The target was thioredoxin from Bacillaceae, a member of a family of small redox proteins. The binder, a nanobody, met it at a site formed by two helical stretches, a short loop and the C-terminal tail. All structures and binding effects described here were computed rather than measured.

Target sequence: MQQVTKEQLQQSNYFLYIYTPLCGTCNLAKSMLLKMEQMQKQELFLEMNASLHPEFMQTYQIESVPCLLIKKDGELVEKMYAFRDVANIYQHLIMHRPELFSFQ

Starting nanobody sequence: ELQLVESGGGLVQAGGSLTVSCAASGFNFRISFLGWSRQAPGKERELVAMITPTGGTLYADTVEGRFTISRDNAKNTLYLQMNSLKPEDTAMYYCVALVRLISSRRPDVTTYWGQGTQVTVSG

A model of the two together, with the target as the first chain:
């Protein structure tokens, strides 16, 4: 899982994991996302330390951490704050980006 | 109609092995994400294992190295091989499917659950 760059934030499609250091619930959420990358055998998520990006948090109205932002075709289509389990997270990702998880 | 029917549960001694199965019908099994969850009395439901349409797998830390998830797309059947069973593995085991519903309006993904099969590990 890679720290997001300014160039990556301009891309039309991404999954962005937003966290703060020393956040217990953030650590659990990150472990679920890392398991998903292992299962897919690819990097899926970018990460952002909210403490280093106050303007981004304000612009996109990020209400709490952990948060997973889903950007599709240039638009933020979901801000997910609940990380119940990997199956629940997959349901949200496949709903927006089914082509990414089918096969190949 | 969509159905998920688990079988193969039972009583087994600690250290033993057991295979549970899930027979699926009424949806496109080949493209579905499939998994097993379990729930012991008084505990929260836990995702135990998951398998992708292309065969990628994930396991809960509590079962990794002991449990193996597999799928047979020809038989529309999901399996969980459980080895080195412990008393704490005692639970109702549920088949889980993330199913893409083809709609004229938009793609939709719904999670479906079976009725469960009881696994009891004694000793």

Numbering is sequential along each chain and follows no antibody scheme. In the starting model, binder residues F33, L47, M50, T52, L58 and L98 covered a largely nonpolar surface that included target M39, V86, A87, Y90 and I94. Binder Y59 and D61 made polar contacts with target K35, while binder V109 and T111 hydrogen-bonded to target Q91.

## Variant 1: T54I/L98Y

The T54I/L98Y variant showed much poorer predicted binding than the start. In CDR2, T54 had rested on target F103, and in CDR3, L98 had fitted against target A87, Y90 and Q91. The variant could not be placed reliably. Tyrosine may have been too bulky, but the two swaps were not separated.

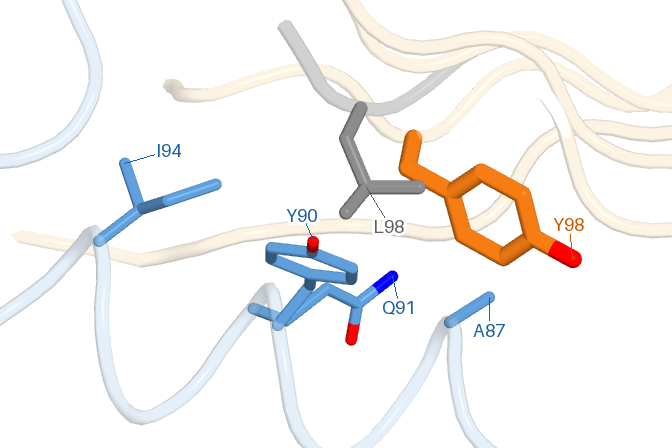
L98Y beside target A87, Y90, Q91 and I94, with the old side chain gray, the new one orange and target residues blue. Throughout, dashed lines are the polar contacts of just the one model drawn; the text counts only contacts that most of the models share.

## Variant 2: T52F/L98Y/D108I

The binder was changed by T52F/L98Y/D108I, and severe impairment of modelled binding followed. Binder T52 had touched target M39, whereas D108 in CDR3 had no stable partner. No dependable complex emerged, so crowding by two new aromatic rings was only a possible explanation.

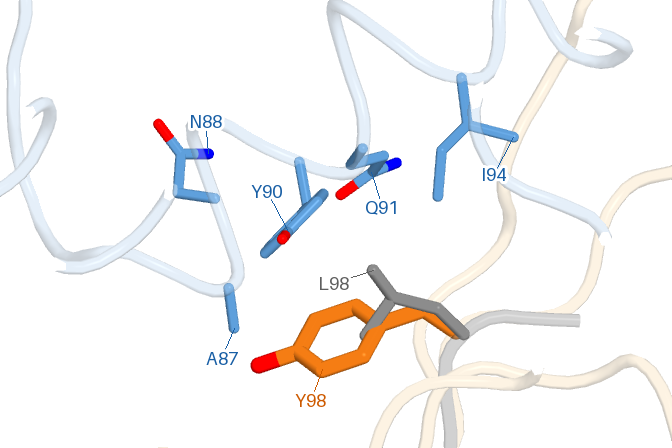
L98Y near target A87, Y90 and Q91, with the variant laid onto the earlier pose.

## Variant 3: V109L

Introduced alone, V109L was a large setback for predicted binding. This CDR3 valine had lain against target Q91 and I94, with its backbone hydrogen-bonded to that glutamine. Leucine is longer and branches farther from the backbone, which may have disturbed the fit, although the new geometry was uncertain.

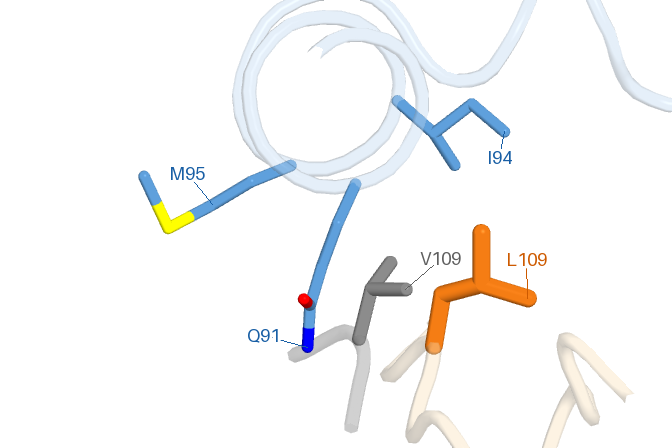
V109L beside target Q91, I94 and M95.

## Variant 4: T57Y/L98V/R100K

After T57Y/L98V/R100K, the complex was expected to form less readily. T57 in CDR2 had only grazed target M39, while in CDR3, L98 had met the helix around target Y90 and R100 had leaned on target P98. Without a trustworthy pose, the loss could not be traced to one swap.

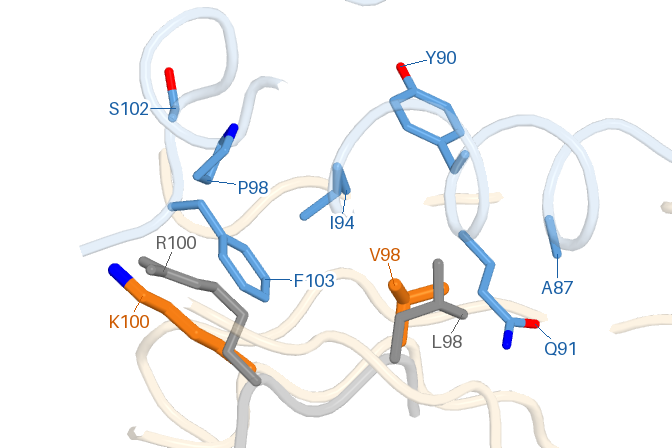
L98V and R100K with target residues including A87, Y90, P98 and F103.

## Variant 5: L98Y/R100V/P107L

With L98Y/R100V/P107L, computed binding went down sharply, and the binder's placement was unresolved. Of these CDR3 residues, R100 had reached target P98 and P107 had brushed target M95. All three variants containing Y98 had fared badly, suggesting limited room beside target A87 and Y90, though tyrosine was never tested alone.

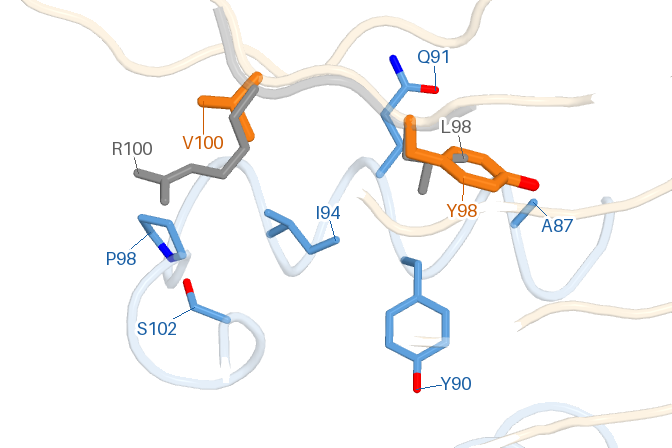
L98Y and R100V near target A87, Y90 and P98, with the variant laid onto the earlier pose.

## Variant 6: M50E/T54L/V109H

The M50E/T54L/V109H variant showed far poorer predicted binding. M50 in CDR2 had nestled among target M39, V86, A87 and Y90, where burying a glutamate would probably be costly. The other swaps also altered contact residues, however, and no reliable structure distinguished their effects. The starting design remained the running best.

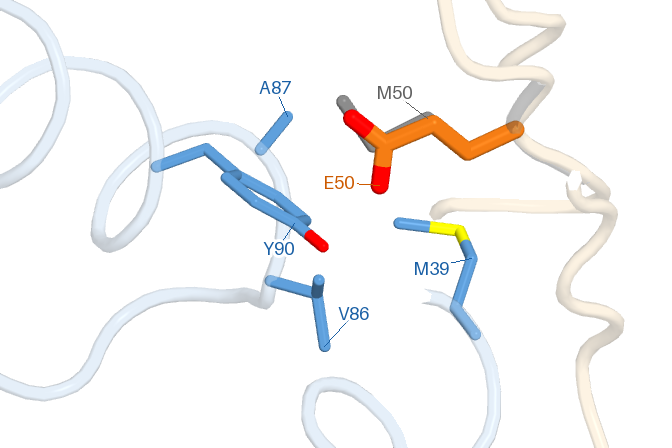
M50E among target M39, V86, A87 and Y90, with the variant laid onto the earlier pose.

## Variant 7: T52N/L98V

The binder was changed by T52N/L98V, and modelled binding was enhanced. Binder N52 kept the contact with target M39 and added hydrogen bonds to that residue's backbone and to target Q40. The smaller V98 still met target A87 and Q91, though no longer Y90. Nearby packing shifted, with binder F33 gaining target M39 and Q40 and binder M50 losing M39.

The new hydrogen bonds were a plausible cause, but either swap could have contributed. Both were carried forward in the running best.

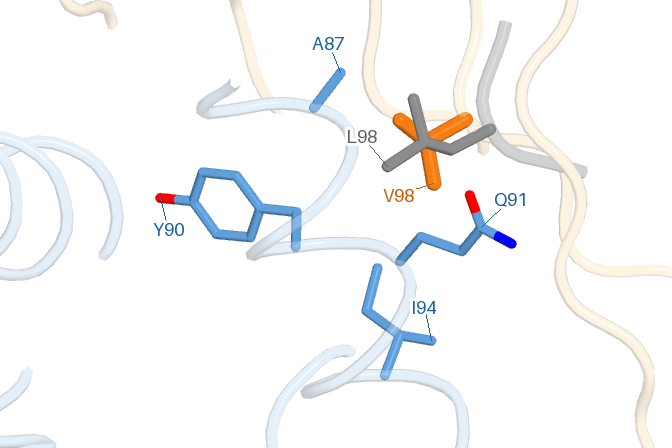
L98V beside target A87, Y90, Q91 and I94.

## Variant 8: Y59S/I102L

Introduced into the running best, Y59S/I102L was about neutral for predicted binding and was not kept. Binder position 59 held target K35 through its backbone, which serine did as tyrosine had. Binder position 102 made no lasting contact with either side chain.

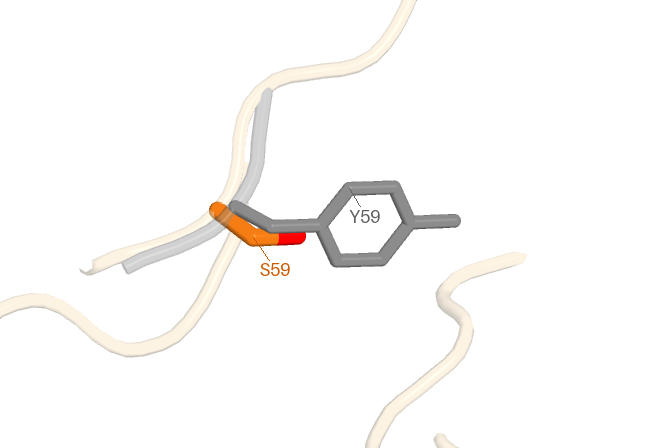
Y59S, with no target residue close enough to be drawn.

## Variant 9: N52T/I102L/T111S

After N52T/I102L/T111S, the complex was expected to form much less readily. Binder T52 still touched target M39 but lacked both of asparagine's hydrogen bonds, and binder F33 lost target M39 and Q40. Binder S111 retained the hydrogen bond to target Q91, and L102 remained unengaged. The contacts pointed toward position 52, without excluding a cost from the smaller side chain at 111.

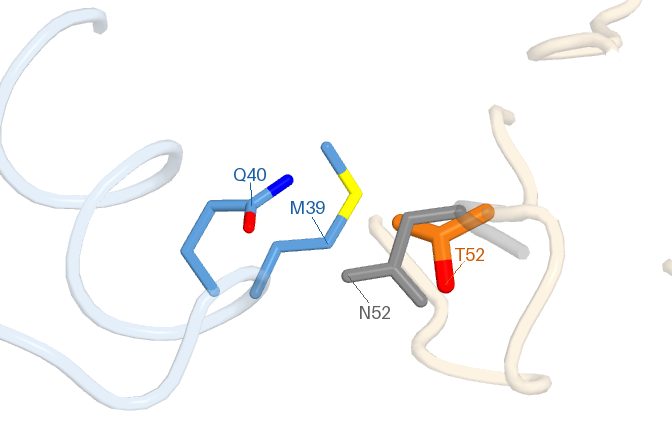
N52T beside target M39 and Q40.

## Variant 10: P53I

With P53I, computed binding stayed roughly level, and the swap was not retained. Both side chains at this CDR2 position lay against target F103, suggesting that either nonpolar shape could serve. Binder F33 lost its contact with target M39 at little apparent cost.

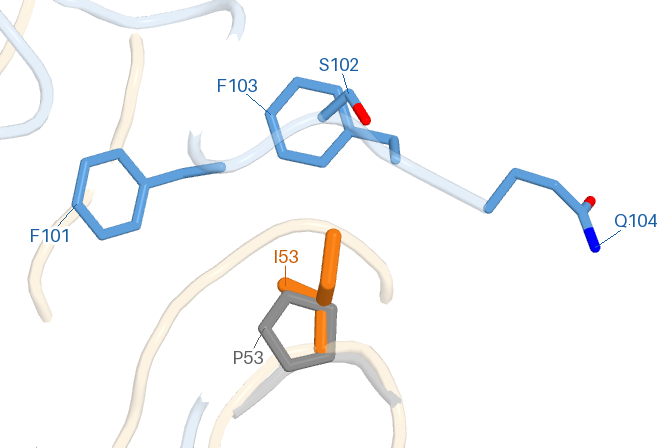
P53I beside target F101, S102, F103 and Q104.

## Variant 11: N52I/V109I/T110L

The N52I/V109I/T110L variant showed essentially unchanged predicted binding. Binder I52 gave up the hydrogen bonds but packed against target M39, Q40 and Y90. Binder I109 kept its backbone bond and reached target F103, while position 110 still only skimmed target Q91.

Added packing may have offset the lost bonds. Isoleucine also shares valine's β-branching, perhaps explaining why it was tolerated at 109 when leucine was not. None of these swaps was kept.

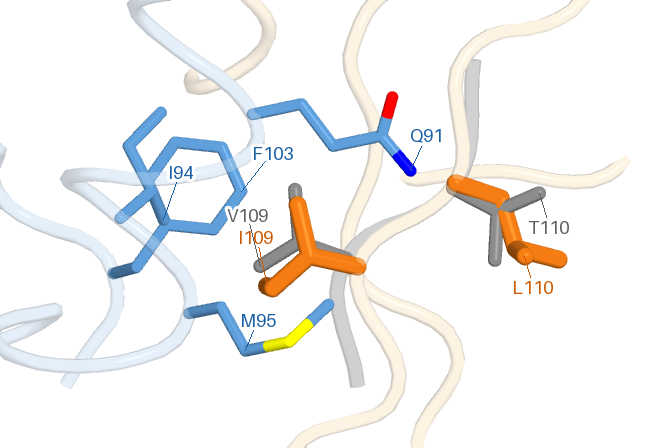
V109I and T110L near target Q91, I94, M95 and F103.

## Variant 12: T111V

The binder was changed by T111V, and modelled binding improved. Replacing a hydroxyl with a methyl group at this CDR3 position removed the hydrogen bond to target Q91 and created packing against target A87 and Q91. A hydroxyl must shed water to bond across an interface, so a nonpolar group of similar size may have offered the greater net gain. V111 joined N52 and V98 in the running best.

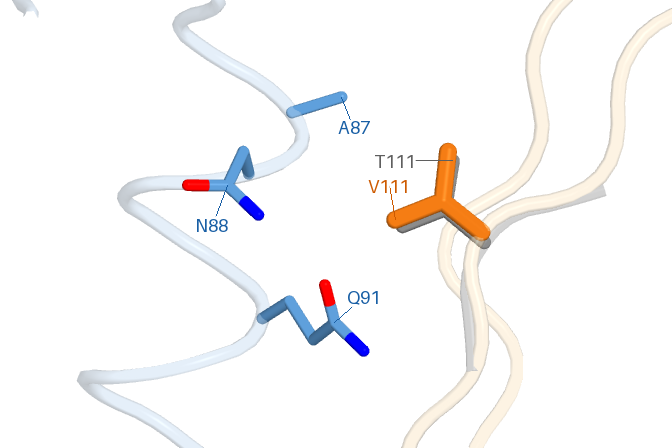
T111V beside target A87, N88 and Q91.

## Variant 13: R30H/N52P

Introduced together, R30H/N52P was a setback for predicted binding. Binder P52 lost the hydrogen bonds to target M39 and Q40, and H30 in CDR1 lost arginine's faint contact with target Q104. The pose shifted, and binder F33 parted from target M39, Q40 and Y90. Proline's constrained backbone may have reshaped CDR2, though its effect was not isolated.

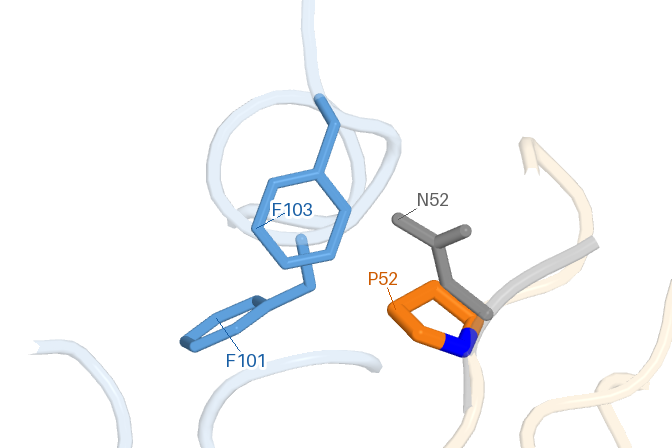
N52P near target F101 and F103, with the old binder laid onto the new pose.

## Variant 14: F33V/T110N

After F33V/T110N, the complex was expected to form about as readily. In CDR1, F33 had spanned target M39, Q40, Y90, I94, F101 and F103, of which valine retained only Y90 and F103. Binder M50 gained target M39 and A87, possibly compensating, while position 110 stayed peripheral. The aromatic ring thus appeared dispensable, but the running best was unchanged.

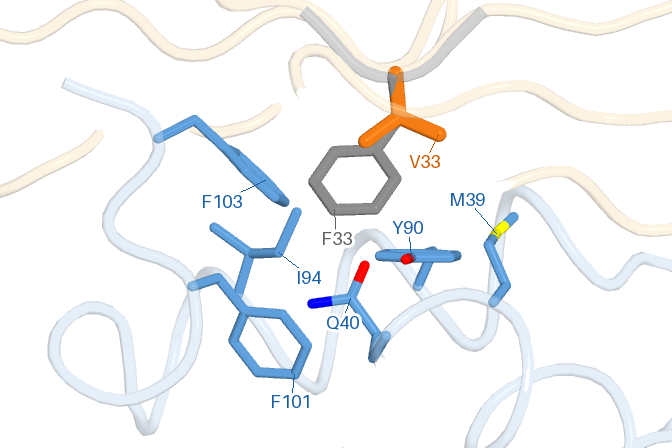
F33V among target M39, Q40, Y90, I94, F101 and F103.

## Variant 15: R30S/V98L

With R30S/V98L, computed binding went down. Binder L98 touched target Y90 in place of A87 and Q91, and S30 found no steady partner. Binder L47 and L58 also lost target M32, and binder M50 lost target V86. The longer leucine may have held the surfaces apart, although R30S could have contributed.

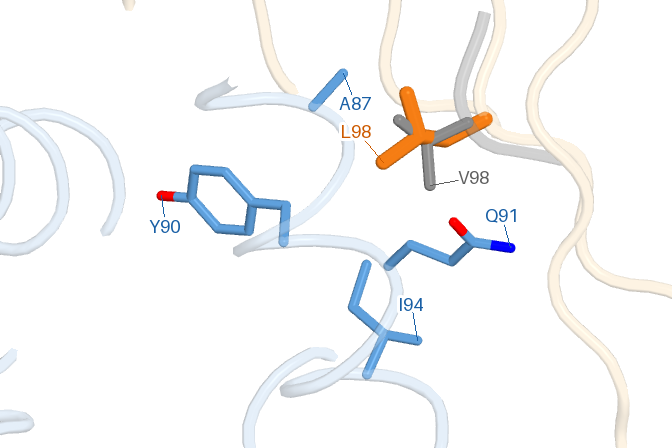
V98L beside target A87, Y90, Q91 and I94.

## Variant 16: R30L/S32G/F33V

The R30L/S32G/F33V variant showed better predicted binding. Where arginine had scarcely reached target Q104, binder L30 packed against target F103. Binder G32 lightly touched target I94, S102 and F103, whereas serine had made no steady contact, and V33 rested on target M39 and Y90. The binder's unchanged I31 gained a backbone-to-backbone hydrogen bond with target Q104.

Smaller residues at 32 and 33 plausibly let CDR1 approach the target's tail, with leucine supplying a nonpolar partner for it. The gain belonged to the three swaps jointly, and all entered the running best.

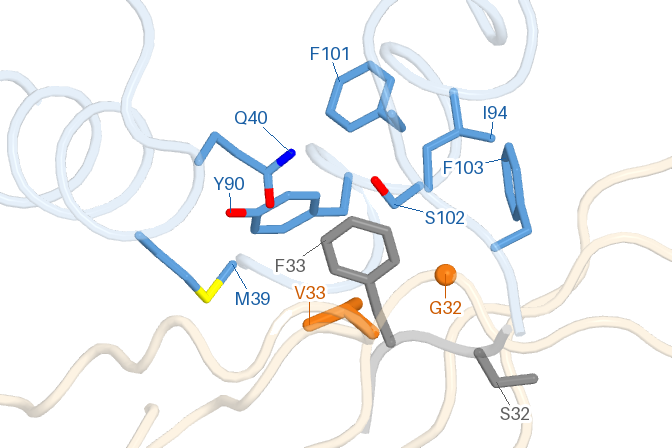
F33V and S32G with target residues including M39, Y90, S102 and F103.

## Variant 17: G32Y

The binder was changed by G32Y, and modelled binding was impaired. Tyrosine packed against target I94 and F101, but binder L30 lost target F103, binder I31 lost its bond to target Q104, and binder V33 lost target M39. The ring apparently made its own contacts at its neighbors' expense.

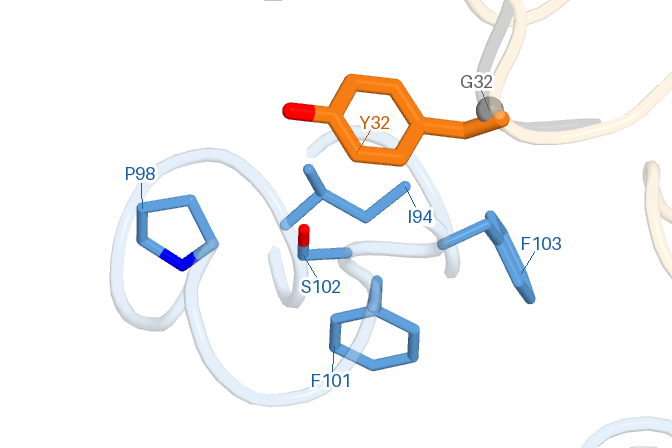
G32Y beside target I94, P98, F101, S102 and F103.

## Variant 18: V111E

Introduced alone, V111E was a major setback for predicted binding. Glutamate gave up valine's packing against target A87 and Q91 and, despite a hydrogen bond to the backbone of target N88, brought negative charge close to target D85. The salt bridge from binder E44 to target R84 also disappeared. Repulsion and lost packing probably outweighed the new bond.

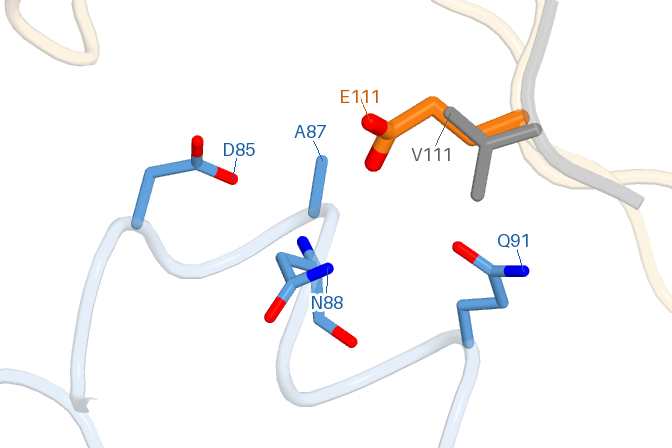
V111E beside target D85, A87, N88 and Q91.

## Variant 19: V33D/G56L

After V33D/G56L, the complex was expected to form far less readily. The binder adopted a different pose, in which D33 hydrogen-bonded to target Y90 and S102 but lacked valine's contact with target M39. Position 56 in CDR2 only brushed that methionine before and after. Charge on a nonpolar patch was the likelier cause, though the swaps were not separated.

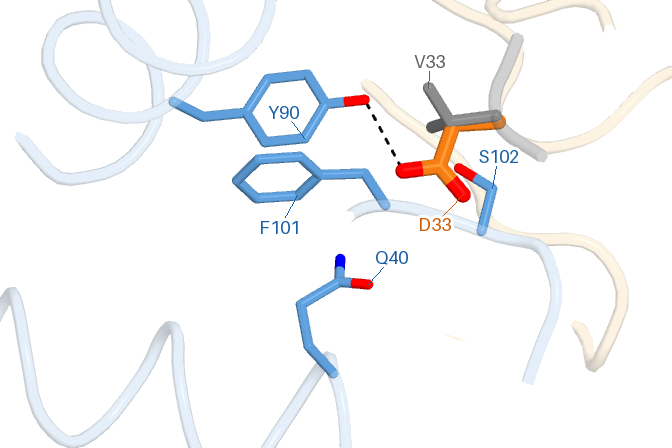
V33D near target Q40, Y90, F101 and S102, with the old binder laid onto the new pose.

## What the predictions favored

The best design overall was variant 16, which carried R30L/S32G/F33V/T52N/L98V/T111V. It was predicted to bind far better than the start, with a confidently modelled interface.

Final nanobody sequence: ELQLVESGGGLVQAGGSLTVSCAASGFNFLIGVLGWSRQAPGKERELVAMINPTGGTLYADTVEGRFTISRDNAKNTLYLQMNSLKPEDTAMYYCVAVVRLISSRRPDVTVYWGQGTQVTVSG

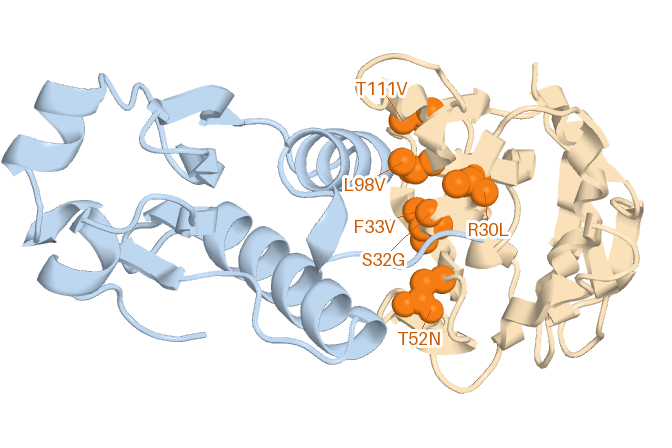
The final complex, with the target pale blue, the binder pale orange and side chains that differ from the start as orange spheres.

The predictions favored compact nonpolar side chains against the target helix bearing A87, Y90, Q91 and I94. Valines at binder positions 33, 98, 109 and 111 filled this role alongside M50. At binder position 52 they favored asparagine, bonded to target M39 and Q40, although isoleucine was tolerated in one combination. Along the target's tail, they favored a nonpolar L30 and a small residue at 32, with the binder's I31 backbone bonded to target Q104.

Unchanged binder residues completed the interface. L47 and L58 covered target M32, E44 paired with target R84, and D61, E64 and the backbone at 59 held target K35.

The predictions disfavored leucine at binder position 109, tyrosine at 32 and glutamate at 111. On the less direct evidence of combined swaps, they also argued against bulk at 98, proline at 52, and acidic side chains at 33 or 50.